# Fitting a minibinder to a helix-and-strand site on HY409_03785

A surface that mixes hydrocarbon with charge asks two things of a partner: it must cover the nonpolar groups, and it must avoid burying polar ones without compensation. The UPF0102 protein HY409_03785, from the Patescibacteria group, presents such a surface, with leucine, isoleucine and tyrosine set among lysines on a helix bordered by strands and a loop.

Target sequence: MKYLSDPPPLRKKNPRKKALGKKGEDLASIYLTKHGYRIIERNFQKRYGELDIICVKDKTLIFVEVKTRIGHVFGKPEESVTPRKLAEVTQTAAYYKMLHPELPDSLRVDVVGIELDFDETCIYFNHIQNVTL

Starting minibinder, 87 residues: DDEKIKTIDLKGKLEKISFKHENDEFTIEVKRSEKDGKKKYSVSMYRNGKQIIFPISDDDPPEVSVKNGKIKLNGVTAPIDFFLPVQ

Each mutant is made from, and compared with, the best design so far, called the working design. All structures, and all verdicts on whether binding grows, fades or holds, come from computation rather than measurement.

## 1. L84F

Binder loop residue L84, whose backbone hydrogen-bonds to target K34, becomes phenylalanine. The modelled interface deteriorates sharply, and no reliable bound arrangement emerges. Since the original bond uses the main chain, the ring may act indirectly, by disturbing the loop's shape.

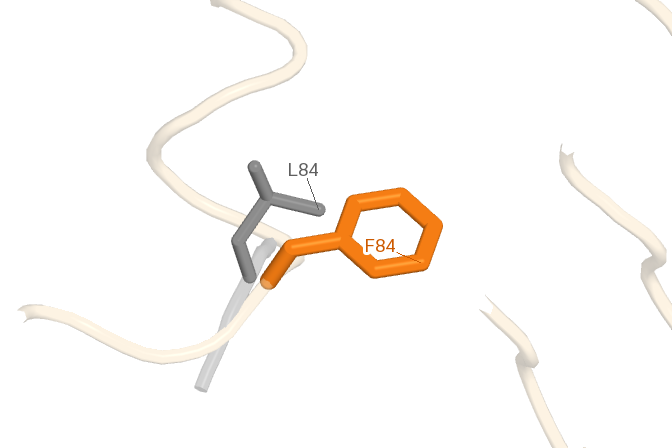
L84F, with no target residue near enough to draw; close-ups show old side chains in gray, new ones in orange and target residues in blue. These views use one predicted model apiece and draw its polar contacts as dashes; the discussion ignores those that don't recur across predictions.

## 2. D60Y/F83E

Two binder loop residues change: D60 has no lasting target contact, while F83 rests on target I30. The pair is predicted to be very harmful, leaving the binder's placement uncertain. A carboxylate against isoleucine is a plausible cause, although D60Y may contribute.

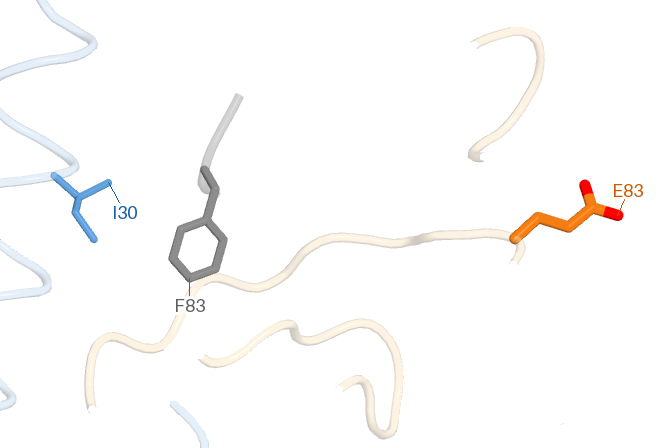
F83E beside target I30, with the designs superimposed.

## 3. D9K/R47H

Neither binder D9, in a loop, nor R47, in strand 4, touches the target consistently. Replacing them with lysine and histidine is computed to be highly favorable, and this mutant becomes the working design.

The new residues also lack steady contacts. Elsewhere, binder P55 settles against target S29, I30 and I39, while binder L84 loses its backbone bond to target K34. The proline's added packing may account for the gain, but the contacts do not reveal how it arises or which mutation matters.

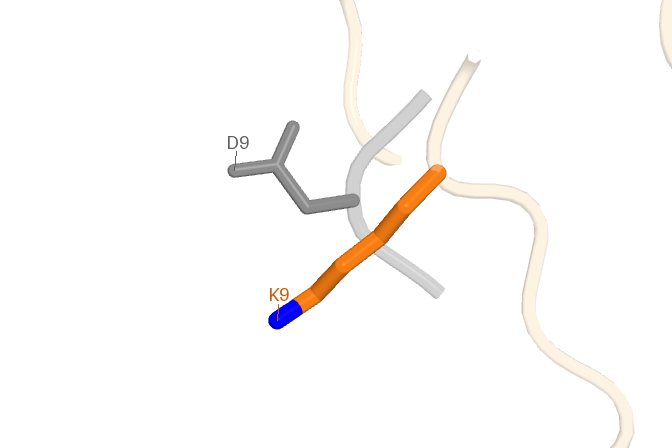
D9K in the superimposed designs, with no target residue near enough to draw.

## 4. F82S

Binder loop residue F82 lies against target L27, I30 and F125, and its backbone bonds to target K34. With serine here, the modelled interface deteriorates severely. No dependable complex is predicted, probably because a small hydroxyl side chain cannot cover this hydrophobic patch.

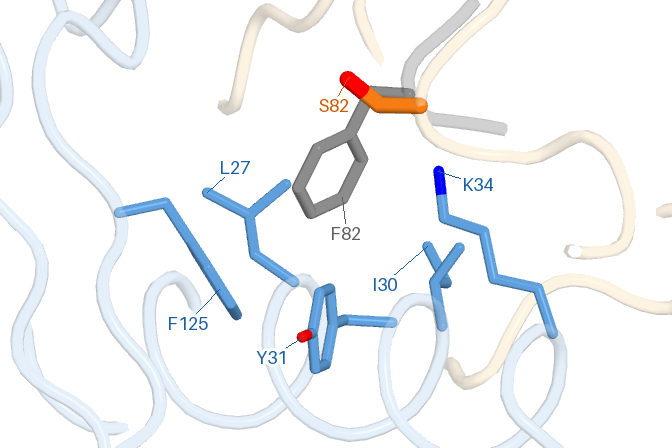
F82S among target L27, I30, Y31, K34 and F125, with the designs superimposed.

## 5. I56R/L84F

In the binder's loops, I56 leans on target D26 and L84 grazes target K34. Substituting arginine and phenylalanine is computed to be strongly unfavorable, with no well-defined binding mode. Arginine could in principle pair with the aspartate, but L84F was already damaging alone in the starting design, so the effect of I56R stays unknown.

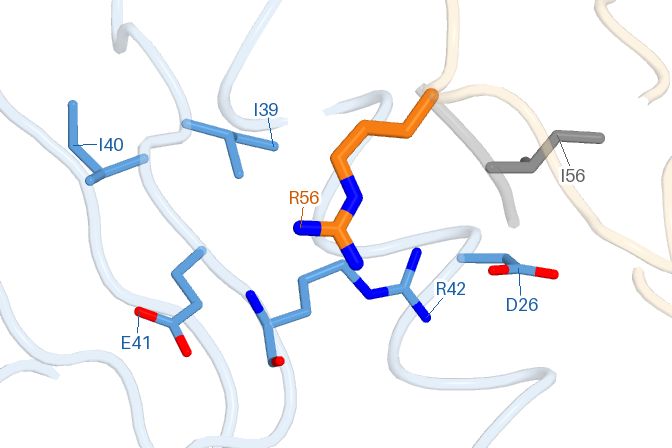
I56R near target D26, I39, I40, E41 and R42, with the designs superimposed.

## 6. N74T

Threonine replaces binder N74, a loop residue that only brushes target K23 and D26. The mutation is predicted to be very harmful, and the binder cannot be placed reliably. Such faint contacts hardly explain this. Asparagine adopts turn conformations that β-branched threonine resists, so the cause may lie in the binder's backbone.

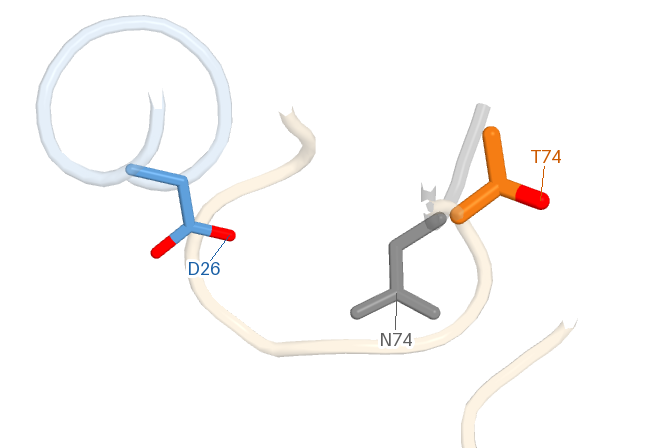
N74T beside target D26, with the designs superimposed.

## 7. D81N/F83I

This mutant alters binder D81, whose backbone bonds to target K34, and its loop neighbor F83, which covers target I30. The modelled interface deteriorates greatly, leaving no trustworthy contacts to inspect. Losing a negative charge near lysine or a broad ring over isoleucine could each be responsible.

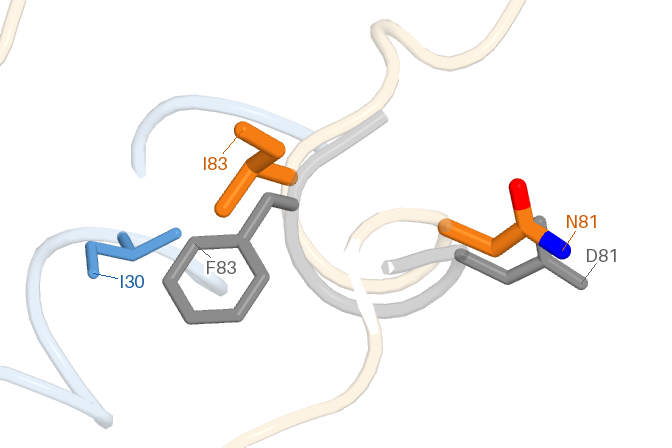
D81N/F83I with target I30.

## 8. K70S/F82L

Binder K70, in strand 7, skims target T121, while binder F82 spans target L27, I30 and F125. Changing them to serine and leucine is computed to be very unfavorable, and the docking becomes uncertain. Leucine is hydrophobic but smaller and not flat, so it may fit the patch poorly. That agrees with F82S, though K70S cannot be excluded.

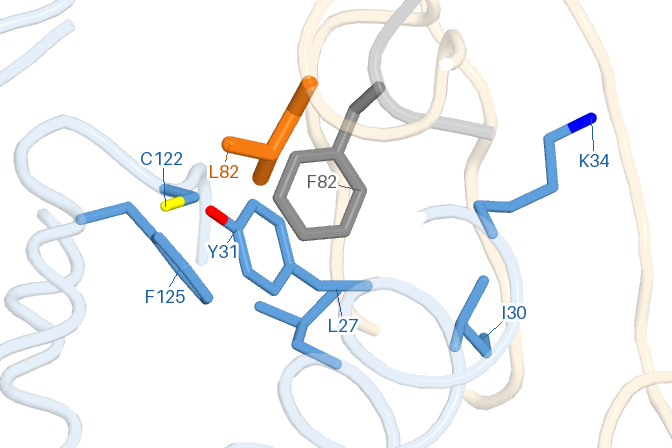
F82L among target L27, I30, Y31, K34, C122 and F125.

## 9. D81A/F83I

Alanine now replaces binder D81, a backbone partner of target K34, while isoleucine again replaces binder F83 over target I30. The combination is predicted to be highly harmful and yields no convincing complex. Like D81N/F83I, it removes both the charge and the ring, so their contributions remain entangled.

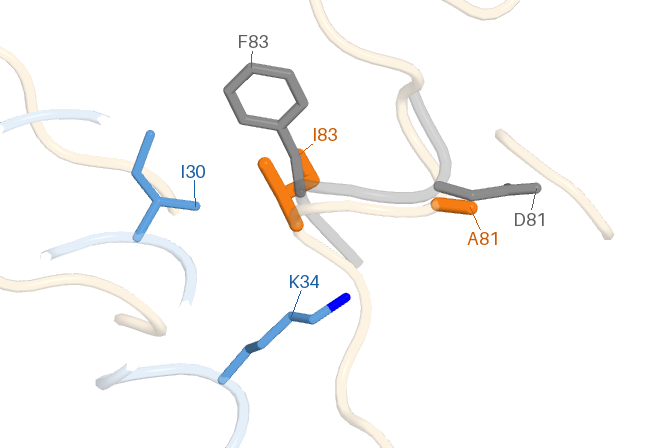
D81A/F83I with target I30 and K34.

## 10. T77N

Binder T77, in strand 8, forms main-chain hydrogen bonds with the backbone of target E120 and C122 and touches target T121. With asparagine, the modelled interface deteriorates. All these contacts persist, so they do not explain the loss. Threonine's greater preference for extended conformations may better support the backbone pairing.

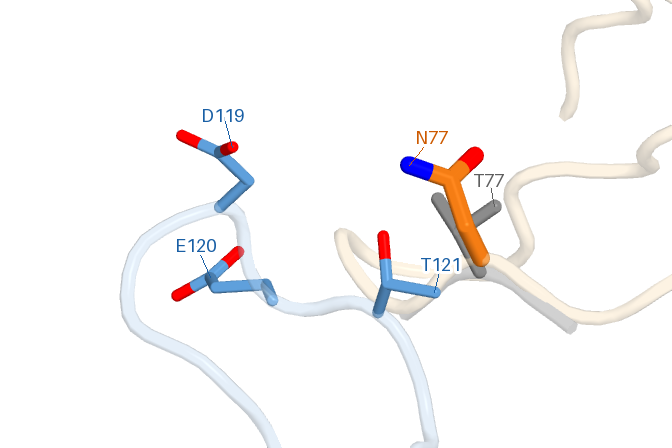
T77N alongside target D119, E120 and T121.

## 11. V86H

Near the binder's C terminus, loop residue V86 nestles against target K34 and H35. Histidine in its place is computed to be unfavorable. It keeps the contact with H35 but here loses that with K34. Compact, nonpolar valine may suit this end of the helix better than a polar ring.

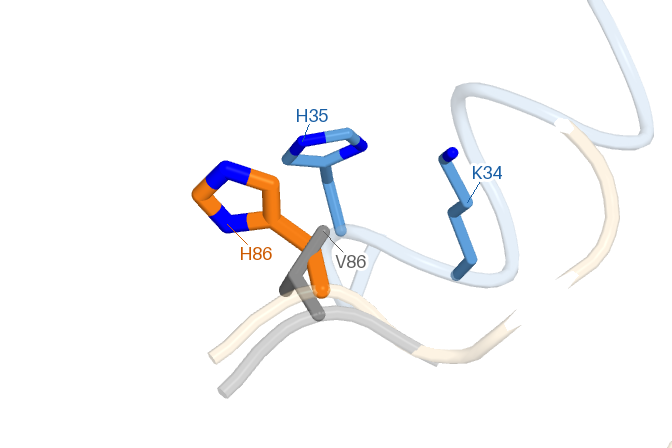
V86H beside target K34 and H35.

## 12. L73F

Binder L73, in strand 7, only just reaches target I30. Enlarging it to phenylalanine is predicted to be very harmful. The ring does press on I30, but binder P55 parts from target I39, and binder I56 from target D26. The extra bulk seems to gain local contact by displacing the loop that carries those two binder residues.

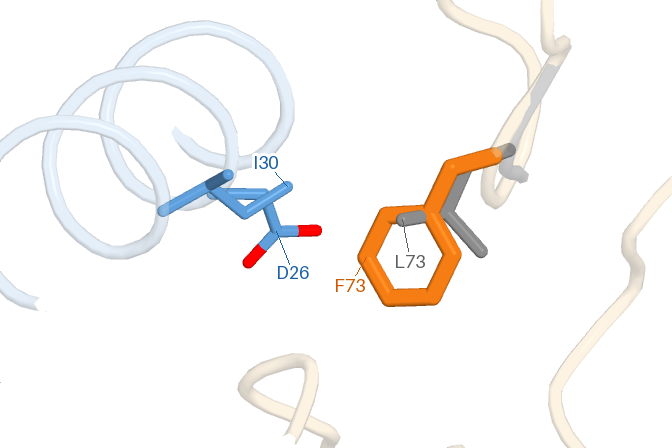
L73F near target D26 and I30.

## 13. L84E

Glutamate replaces binder L84, which has only a glancing contact with target K34. The modelled interface improves, and L84E joins D9K/R47H in the working design.

E84 restores the backbone bond to target K34. In addition, binder I52 now meets target T33 and K34, and binder K70 rests on target T121. No salt bridge is evident, but negative charge near the lysine may help position the loop. Glutamate should also tolerate water better than leucine or phenylalanine, which would fit the order of all three.

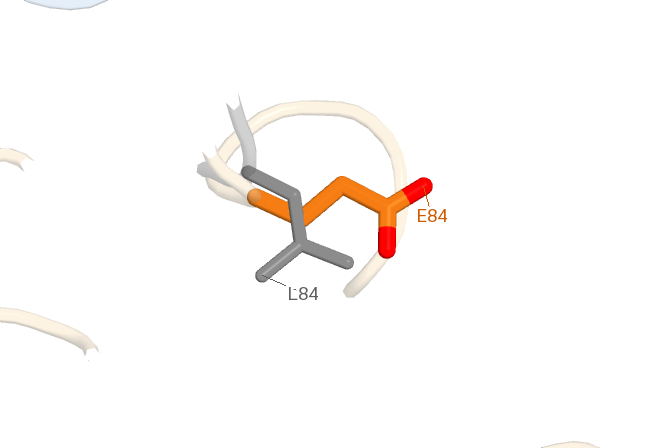
L84E, with no target residue near enough to draw.

## 14. D81Q/V86H

Binder D81 and V86 both engage target K34, by a backbone bond and by packing, respectively. Introducing glutamine and histidine is computed to be strongly unfavorable. Q81 keeps the bond and H86 touches target K34 and H35, yet binder E84 loses its bond to K34 and binder K70 leaves target T121. V86H was detrimental alone, and removing aspartate's charge may further unsettle the loop.

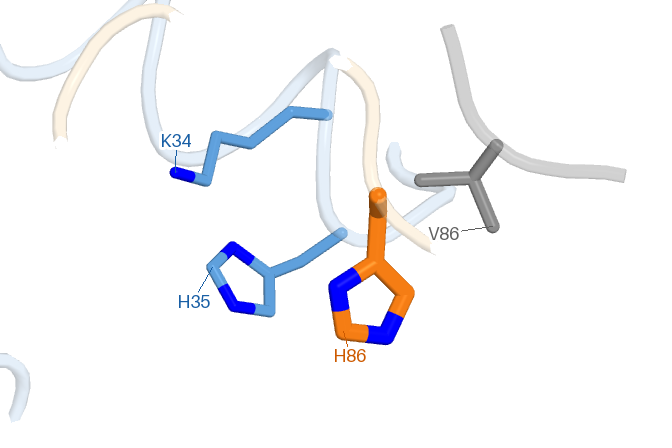
V86H with target K34 and H35.

## 15. S57E/V76R

Binder loop residue S57 lightly touches target K22, while binder V76, in strand 8, sits against target K23, L27 and L116. With glutamate and arginine at these positions, the modelled interface deteriorates drastically, and no clear docking remains. A long, charged arginine probably fits valine's largely nonpolar niche poorly, although the pair does not isolate it.

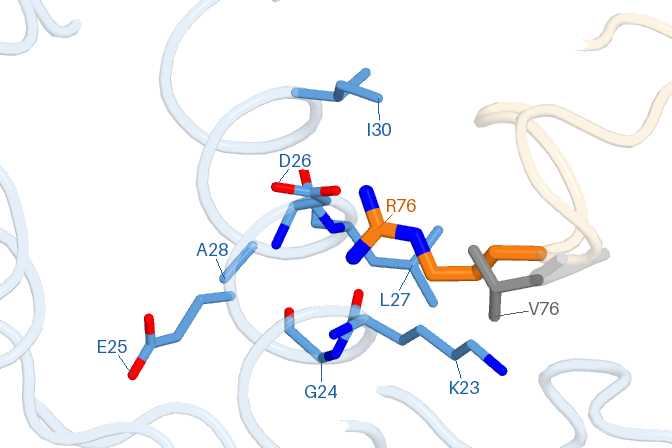
V76R against the target helix, including K23, D26, L27 and I30, with the designs superimposed.

## 16. V76I

Isoleucine adds one methylene group to binder V76 where it meets target K23, L27 and L116. This mutation is predicted to be very harmful. I76 touches the same residues, so the contacts offer no explanation. A niche with little spare room would fit both this result and that with arginine.

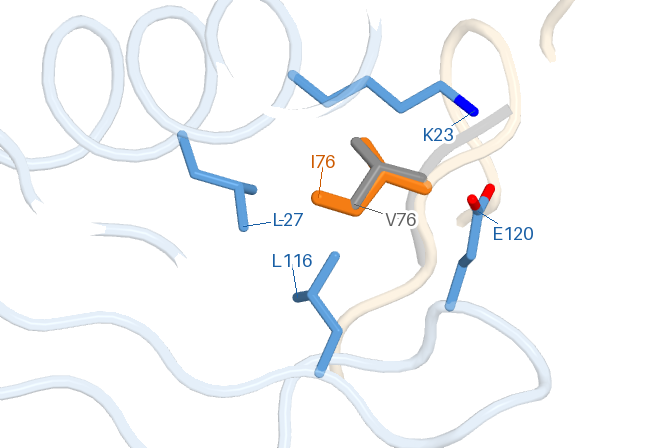
V76I among target K23, L27, L116 and E120.

## 17. F83M

Methionine replaces binder F83, which lies across target L27 and I30. The change is computed to be highly unfavorable, and the binder has no reliable placement. Hydrophobicity alone appears insufficient. A need for a rigid, flat ring would also fit the mutants carrying glutamate or isoleucine here.

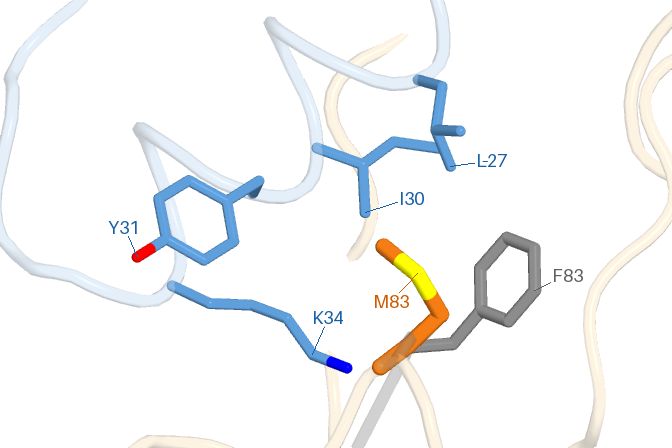
F83M near target L27, I30, Y31 and K34.

## What the site asks of a binder

The best design overall carries D9K/R47H/L84E. Its interface is modelled with confidence and is predicted to be far more favorable than that of the start.

Final sequence: DDEKIKTIKLKGKLEKISFKHENDEFTIEVKRSEKDGKKKYSVSMYHNGKQIIFPISDDDPPEVSVKNGKIKLNGVTAPIDFFEPVQ

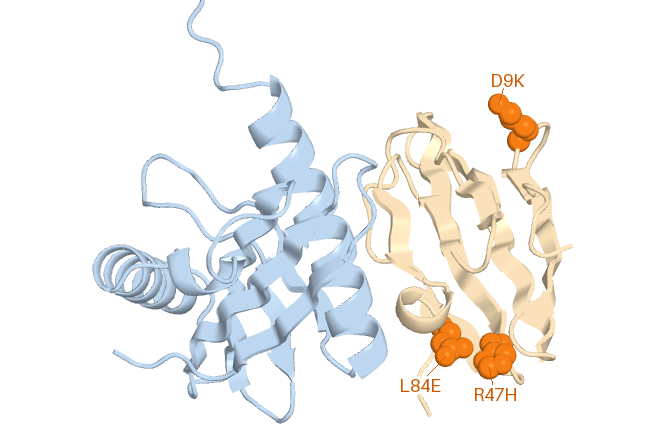
The final complex, with the target pale blue, the binder pale orange and side chains that differ from the start as orange spheres.

The predictions favor an aromatic center, with binder F82 and F83 covering target L27 and I30, and F82 also reaching target Y31 and F125. Beside it, they favor a small valine at binder position 76 and threonine at 77, whose backbone pairs with target E120 and C122. Binder I52, F54, P55 and I56 extend the packing along the helix, and P55 adds a backbone bond to target R42.

Target K34 bonds to the backbone of binder residues 81, 82 and 84. Around it, the models prefer glutamate at 84 and valine at 86; aspartate at 81 is worth retaining, though it is changed only in pairs. Binder K9 and H47 are favored together, without steady contacts of their own.

The predictions argue against replacing either central phenylalanine, adding bulk at binder positions 73 or 76, and placing threonine at 74 or phenylalanine at 84. At this site, even a chemically conservative mutation can carry a large computed cost.